Engineer: The target is a DUF6455 domain-containing protein from Paracoccaceae, with the sequence MIGYVEAPMAWGLTRGMARVLDVNLTDAVVDGWMSREELAELVDRCQACDRAGDCVPWLGKTARAEALPAFCKNKSALEALRAV

The starting nanobody, numbered sequentially along the chain, is QVQLQESGGGLVQAGGSLRLSCAASGNVLSIGLEGWYRQAPGKERELVASINIRDITKYADSVKGRFTISRDNAKNTVYLQMNSLKPEDTAVYYCAARVRLESGGGYYRRRYATYWGQGTQVTVSS

In silico complex, binder last:
Amino acid sequence: MIGYVEAPMAWGLTRGMARVLDVNLTDAVVDGWMSREELAELVDRCQACDRAGDCVPWLGKTARAEALPAFCKNKSALEALRAV
Amino acid sequence: QVQLQESGGGLVQAGGSLRLSCAASGNVLSIGLEGWYRQAPGKERELVASINIRDITKYADSVKGRFTISRDNAKNTVYLQMNSLKPEDTAVYYCAARVRLESGGGYYRRRYATYWGQGTQVTVSS
Repeated sequence: MIGYVEAPMAWGLTRGMARVLDVNLTDAVVDGWMSREELAELVDRCQACDRAGDCVPWLGKTARAEALPAFCKNKSALEALRAV
Repeated sequence: QVQLQESGGGLVQAGGSLRLSCAASGNVLSIGLEGWYRQAPGKERELVASINIRDITKYADSVKGRFTISRDNAKNTVYLQMNSLKPEDTAVYYCAARVRLESGGGYYRRRYATYWGQGTQVTVSS
């Protein structure tokens, strides 16, 4: 499991995608909507992802959205946590 | 405020089925994520299934293929259909909802709270 300190870019991209969906990952874990293991899986998927060249520009121009782009491997997991 | 009322729990033999219902009242239009948790004696509460406002569902691995979450928006009710029940499914089942709270006006401050029902007992005998 890659922790926050060990994967700062992957964590930043994961949080960025969650923020666009208005999902607070810390609150989701604290309230039990997501486990710590599931959070680590999201970060691991971003760490192994080769689509940063698509992800970074999209995040740079998108403040809010109802859905993530199809290239994001975390799309299903993050959209399931949307409460808006 | 949102209030949640579970129903449908009970005693059932292994291999049997139950359908749990969670009726929501109060500020129901502010609900965006709903789900079912369970807690067995001596264990931590765990998420069983959730469904968001766009009908995207999520299931615990231990219940995939056996349990189905669904929503009836006309009745403000979420259901958990539990099939092929096993003794290890014995627990108190709680309905939960993640609700948007009115903010004081900050355009980037959105707050949420999770509301819980009282729980309903499901007991699966072997």

Analyst: All structures and binding outcomes here come from computation, not measurement.

Engineer: What do G32L, R98Y and Y112E do in the first step?

Analyst: The binder's G32 grazes target R82 and A83. Its R98 forms a salt bridge with target D31 and packs against W33 and A83, while its Y112 hydrogen-bonds to D22 and rests on A83 and V84. The predicted effect is strongly negative, with no reliable pose. Losing a salt bridge and putting an acid near target D22 could both hurt.

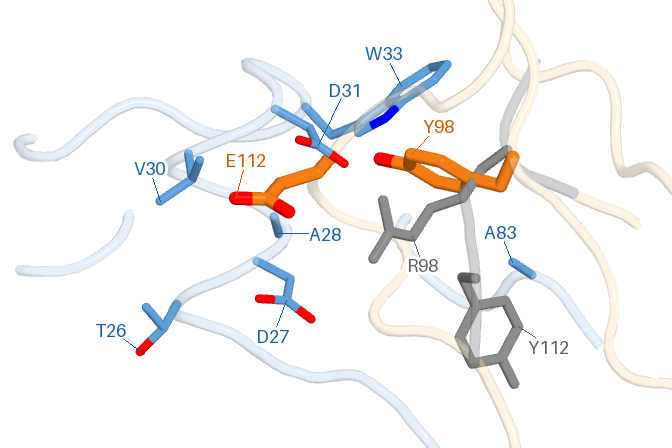
R98Y and Y112E overlaid on the earlier pose near target D31, W33 and A83, with old side chains gray, new ones orange and target residues blue. These views use one predicted model apiece and draw its polar contacts as dashes; only those that persist from model to model count as bonds in the text.

Engineer: Still on the starting design, what about L33G, E34S and R100P?

Analyst: In CDR1, L33 packs against target W33, L81 and A83, and E34 brushes W33. In CDR3, R100 lies on target V84. The modelled interaction gets much weaker, and the placement becomes uncertain. Glycine probably leaves a hydrophobic patch uncovered, and proline may distort CDR3.

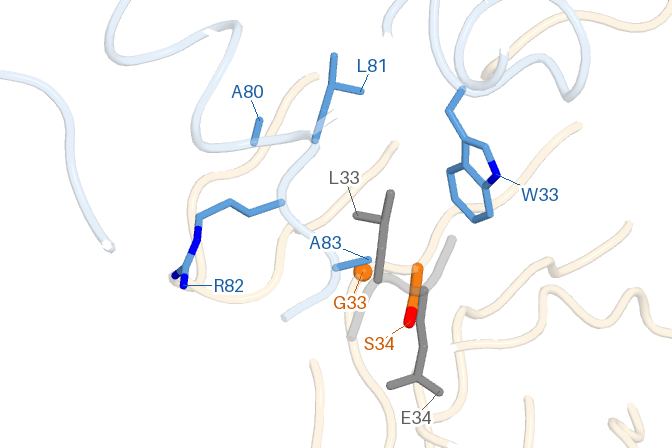
L33G and E34S overlaid on the earlier pose near target W33, L81 and A83.

Engineer: And I56F with R110V?

Analyst: I56, in CDR2, sits against target E79 and A80, while the binder's R110 has no steady contact. The pair is predicted to diminish binding sharply, leaving no trustworthy pose. A ring may be too bulky against that helix, though R110V could also matter.

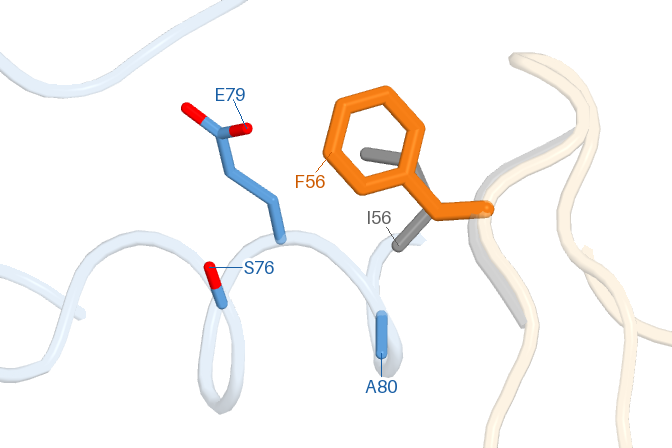
I56F overlaid on the earlier pose near target S76, E79 and A80.

Engineer: How do A97V and R100L fare?

Analyst: Both are in CDR3, where A97 skims target W33 and R100 packs on V84. They are predicted to boost binding and are carried forward. V97 still only skims W33 and L100 has no steady contact, but the binder's R110 now packs against target D22. The benefit may come indirectly, from how the loop settles.

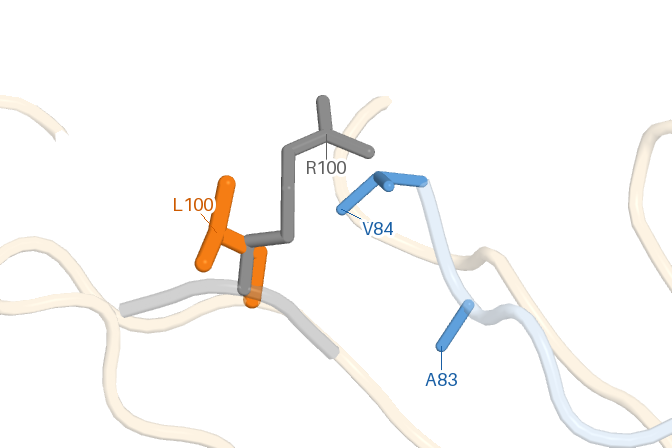
R100L shown with target A83 and V84.

Engineer: On that new design, what comes of I53T and T57I?

Analyst: Within CDR2, I53 hardly reaches target V84, and T57 has no lasting contact. The predicted effect is positive, making this the best design so far. T53 hydrogen-bonds to the backbone of V84, which isoleucine's side chain cannot do, while I57 stays off the target. That bond is a plausible reason, although neither mutation appears alone.

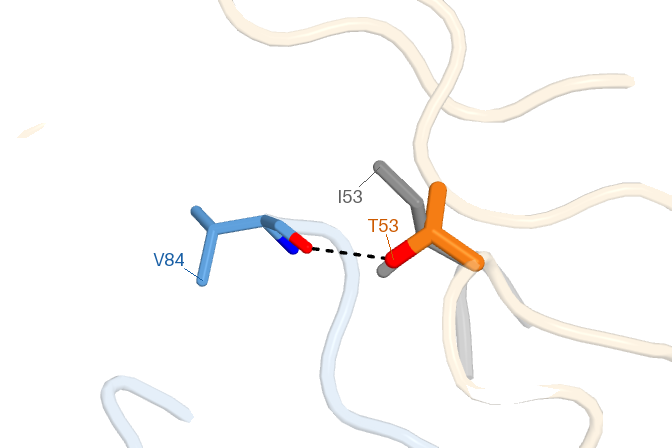
I53T shown with target V84.

Engineer: What happens with K58W and R110F?

Analyst: K58, in CDR2, hydrogen-bonds to the backbone of target W33 and forms a salt bridge with E38. The binder's R110 by now has a salt bridge to target D22 and packs on D22 and V84, though near the like-charged R64. Predicted binding falls steeply, and no dependable pose emerges. Neither aromatic residue can form a salt bridge, which may explain it.

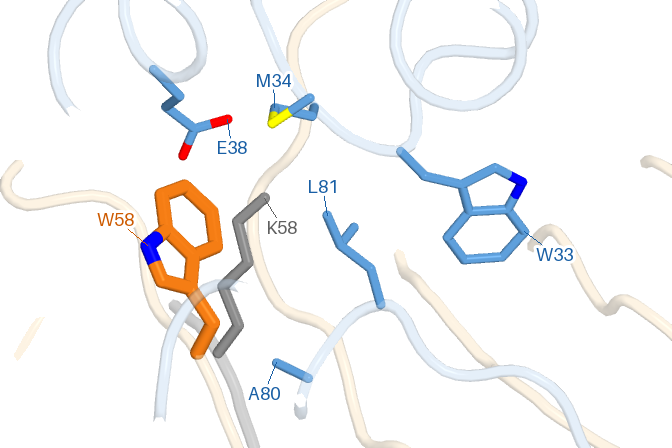
K58W overlaid on the earlier pose near target W33, M34 and E38.

Engineer: How about L29S, A96G and Y108E?

Analyst: L29 in CDR1 and Y108 in CDR3 have no steady contacts, and A96 packs against target W33. The modelled interaction gets stronger, so all three are kept. S29 remains off the target, G96 only grazes W33, and E108 makes a backbone hydrogen bond to target R64. The binder's Y112 gains packing on D22, its T114 packs on D31, and its W116 bonds to the D31 backbone. Its Y37 gives up backbone bonds to target G32 and W33, and its packing on G32. Perhaps the smaller residue at 96 lets CDR3 settle closer, or the acid suits R64's charge.

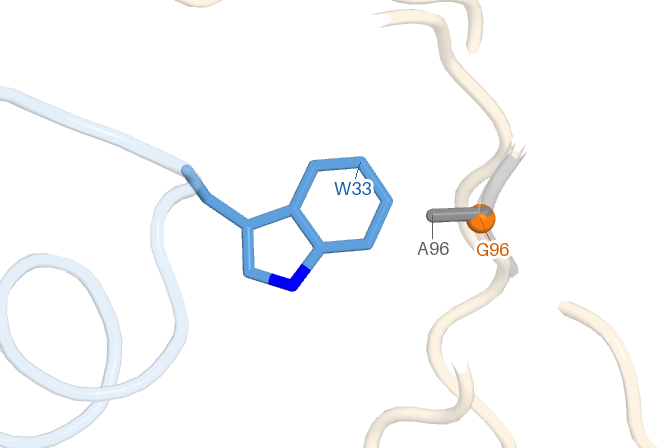
A96G shown with target W33.

Engineer: Building on that, what do N52I and Y112N do?

Analyst: N52, in CDR2, hydrogen-bonds to the backbone of target E79 and R82. Y112 bonds to target D22 and packs on D22, A83 and V84. The predicted effect is heavily negative, with no convincing pose. Isoleucine lacks the amide for those bonds, and asparagine probably covers less surface than tyrosine.

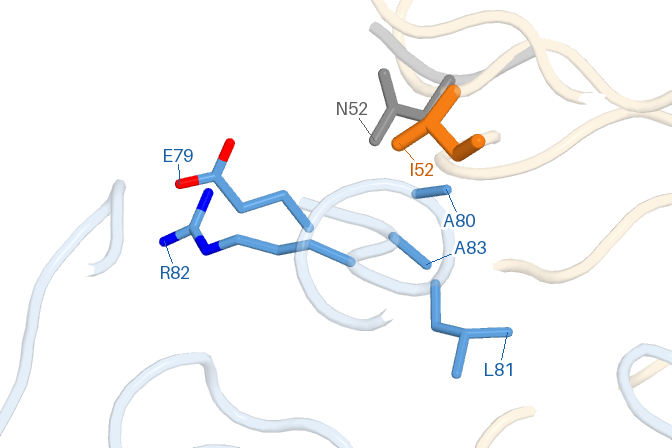
N52I overlaid on the earlier pose near target E79 and R82.

Engineer: And N52I together with E34L and T114D?

Analyst: Besides N52's backbone bonds, these affect E34's light touch on target W33, and T114 in CDR3, which both hydrogen-bonds to and packs on target D31 and W33. The modelled interaction gets far weaker and loses its defined pose. N52I recurs, but an aspartate beside target D31 could also be repelled.

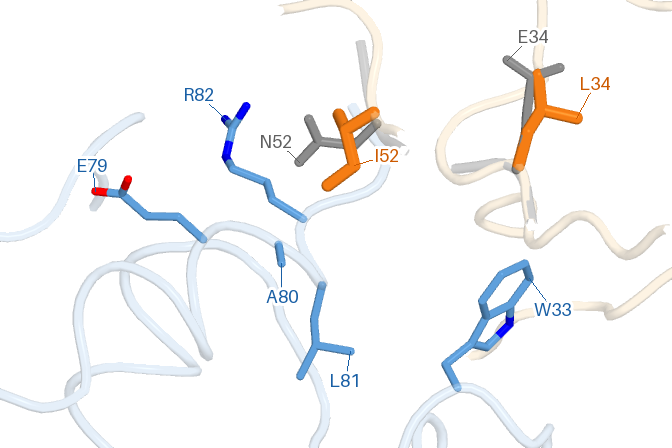
N52I and E34L overlaid on the earlier pose near target W33, E79 and R82.

Engineer: What about Y112P with T114D?

Analyst: Y112 covers target D22, A83 and V84, and T114 holds D31 and W33. This is predicted to diminish binding greatly, and the binder cannot be placed reliably. Proline may bend CDR3 as well as remove the aromatic ring, and the possible charge repulsion at D31 returns.

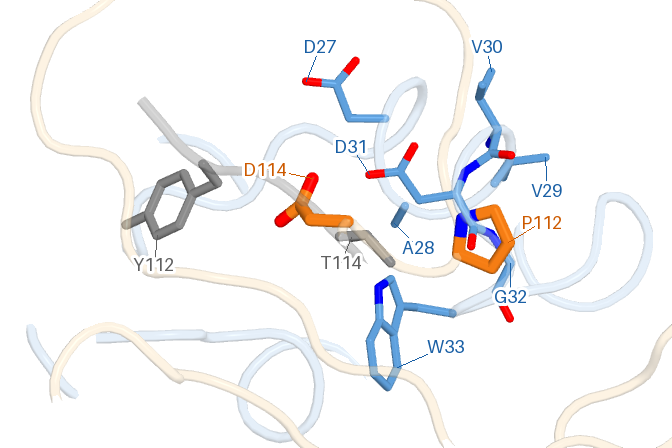
Y112P and T114D overlaid on the earlier pose near target D31, G32 and W33.

Engineer: Where do G35I, N52S and V97Y lead?

Analyst: The binder's G35 and V97 lie at the fringe of target W33, and N52 bonds to the E79 and R82 backbone. The predicted effect is very negative, without a settled pose. Light contact need not mean spare room, so larger residues may crowd W33. Serine may also be too short to replace asparagine.

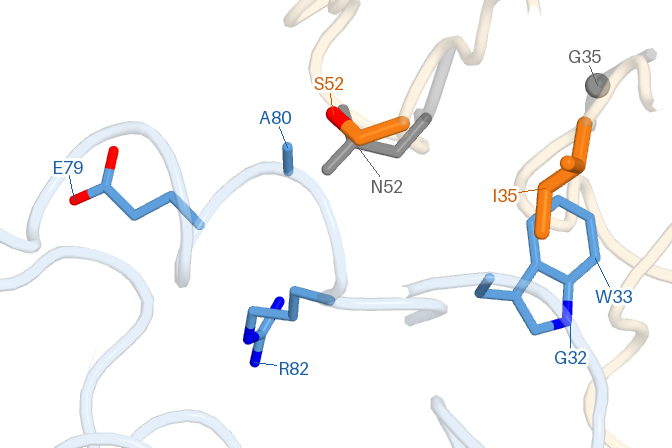
N52S and G35I overlaid on the earlier pose near target W33, E79 and R82.

Engineer: What is the result of S50P, R54Y and Y112V?

Analyst: In CDR2, S50 packs against target W33, and R54 now just brushes E66 and A67. Y112 spans target D22, A83 and V84. The modelled interaction weakens drastically, and the pose is unclear. Proline could disrupt the strand beside W33, and valine cannot hydrogen-bond to D22.

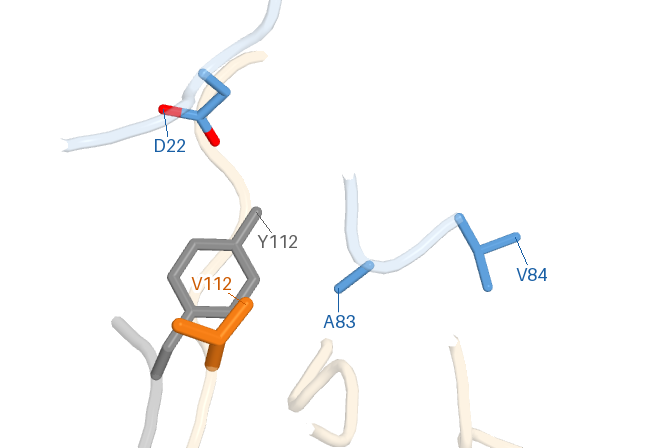
Y112V shown with target D22, A83 and V84.

Engineer: And L33D with R98V?

Analyst: L33 lies among target W33, L81 and A83, while R98 pairs with D31 and packs on W33 and A83. A large loss of binding is predicted, with no credible pose. Burying a charge in that hydrophobic patch is probably costly, and valine forfeits the salt bridge.

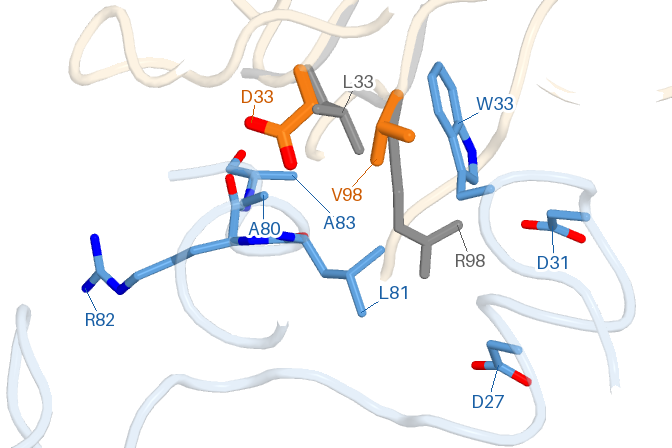
L33D and R98V overlaid on the earlier pose near target D31, W33, L81 and A83.

Engineer: How do G32L, V97W and Y112H turn out?

Analyst: The binder's G32 grazes target R82 and A83, V97 grazes W33, and Y112 contacts D22, A83 and V84. The modelled interaction gets much weaker, with its geometry unresolved. Added bulk at 32 and 97 may not fit, and histidine may fall short of D22.

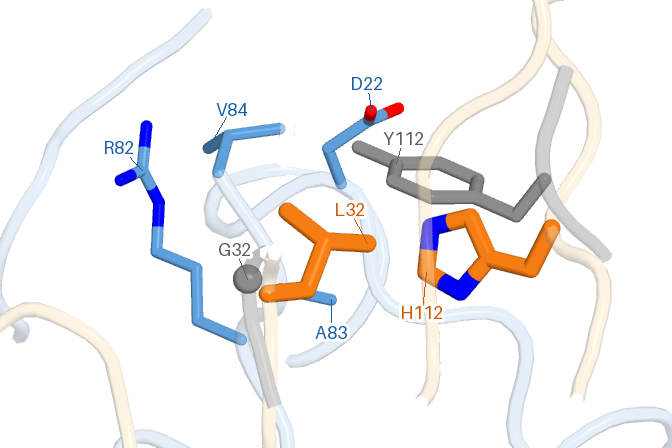
Y112H and G32L overlaid on the earlier pose near target D22, R82, A83 and V84.

Engineer: What do E34K and I56P do?

Analyst: E34 has only a glancing contact with target W33, and I56 rests on E79 and A80. The predicted effect is sharply negative, and no pose stands out. Proline may reshape CDR2. The contacts say little about the charge reversal at 34.

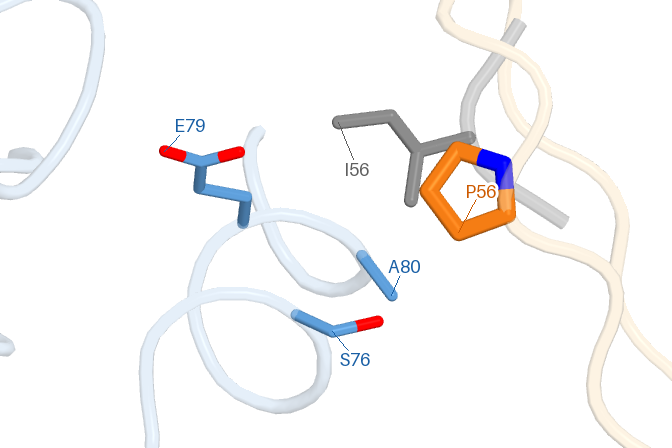
I56P shown with target S76, E79 and A80.

Engineer: What about N52G, T53I and Y112F?

Analyst: N52 and T53 bond to the target backbone at E79, R82 and V84, and Y112 bonds to D22 while packing there and on A83 and V84. Together the mutations are predicted to diminish binding severely, leaving the pose in doubt. Each removes a hydrogen-bonding side-chain group, so the retained ring at 112 is apparently not enough to compensate.

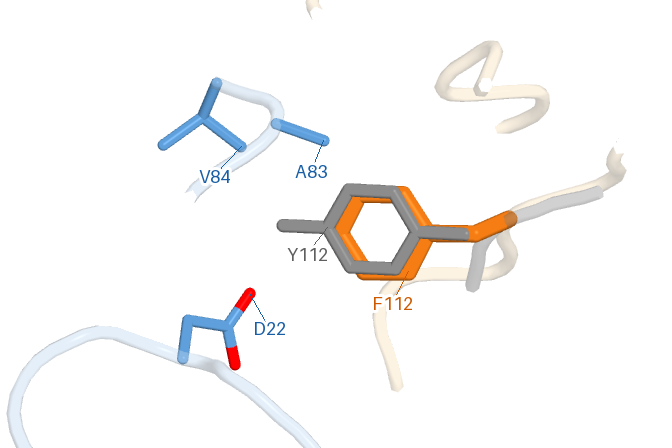
Y112F overlaid on the earlier pose near target D22, A83 and V84.

Engineer: And K58W paired with Y112L?

Analyst: K58 links to target E38 and the W33 backbone, and Y112 to D22, A83 and V84. The modelled interaction gets weaker, though it keeps a pose. W58 hydrogen-bonds to and packs on E38, without the salt bridge or the W33 bond, and L112 touches only A83. The binder's R98 gains a bond to the target D27 backbone, but S50's packing on W33, E108's bond to R64 and R110's packing on D22 disappear. Tryptophan can apparently fit at 58, which hints that R110F contributed to the larger loss in step six.

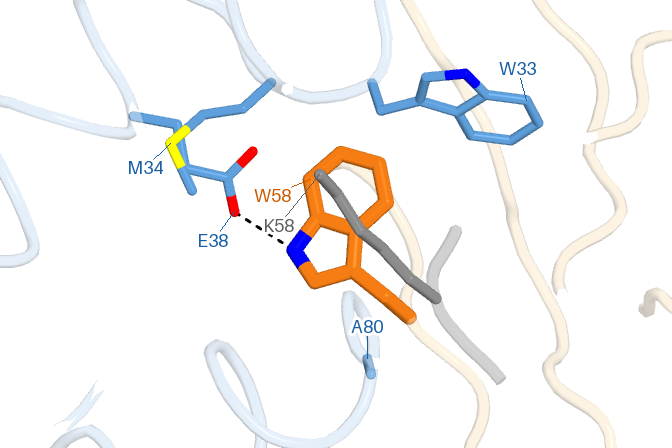
K58W shown with target W33, M34, E38 and A80.

Engineer: How does L33F do with S50N?

Analyst: Both L33 and S50 pack against target W33, with L33 also reaching L81 and A83. The predicted effect is strongly negative, and no firm pose remains. Enlarging both residues may overfill the space around the tryptophan.

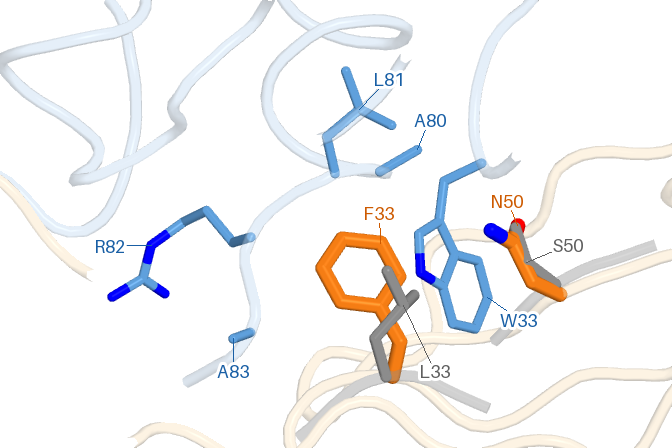
L33F and S50N shown with target W33, L81 and A83.

Engineer: And L33F with R98K and T114N?

Analyst: L33, R98 and T114 all pack on target W33. R98 also has its salt bridge to D31, and T114 hydrogen-bonds to D31 and W33. The set is predicted to diminish binding greatly, with no reliable placement. The mutations preserve hydrophobicity, charge and polarity, so shape probably matters too, though L33F alone might be responsible.

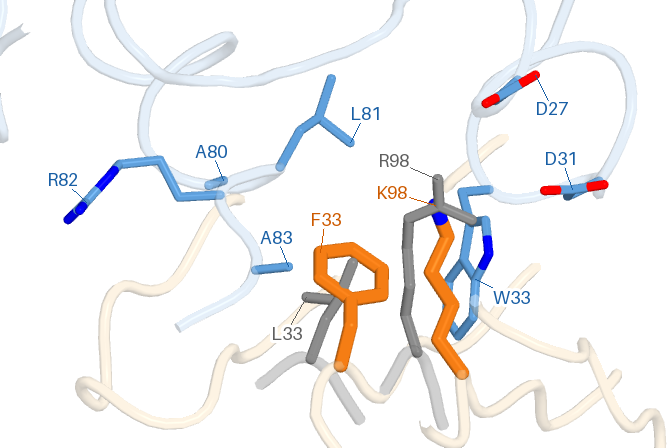
L33F and R98K shown with target D31, W33, L81 and A83.

Engineer: Which design is best overall, and what does this target want?

Analyst: The best comes from step seven and carries L29S, I53T, T57I, A96G, A97V, R100L and Y108E. It is predicted to bind far better than the start, with a confidently modelled interface. Its sequence is QVQLQESGGGLVQAGGSLRLSCAASGNVSSIGLEGWYRQAPGKERELVASINTRDIIKYADSVKGRFTISRDNAKNTVYLQMNSLKPEDTAVYYCGVRVLLESGGGYERRRYATYWGQGTQVTVSS

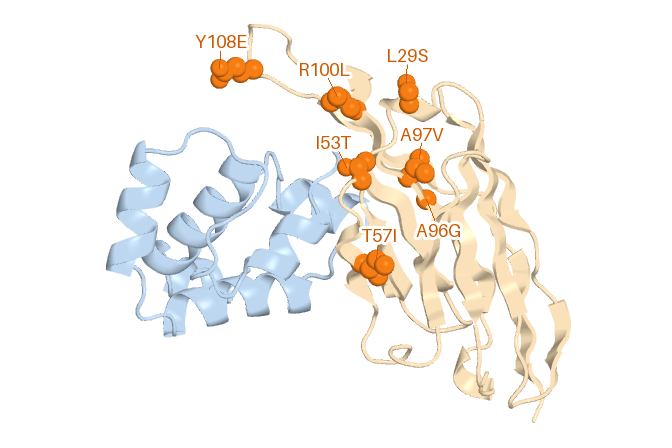
The final complex, with the target pale blue, the binder pale orange and side chains that differ from the start as orange spheres.

Analyst: The predictions favor a close fit around target W33, supplied by the binder's L33, L47, S50, R98, T114 and W116, with medium-sized aliphatic residues at 33 and 56 covering target E79 to L81 and A83. They favor positive side chains facing the target's acids: R98 at D31, K58 at E38 and R110 at D22. Compact polar residues, the binder's N52 and T53, suit the exposed backbone of target E79, R82 and V84. Threonine at 114 bonds to D31 and W33, and tyrosine at 112 both bonds to D22 and covers A83 and V84.

They disfavor extra bulk around target W33, acids beside its D22 or D31 or in the hydrophobic patch, prolines at contact positions, and lost salt bridges or hydrogen bonds. The predicted gains come from changing lightly engaged positions while keeping those anchors. Since mutations always come in groups, the preference at any one position remains an inference.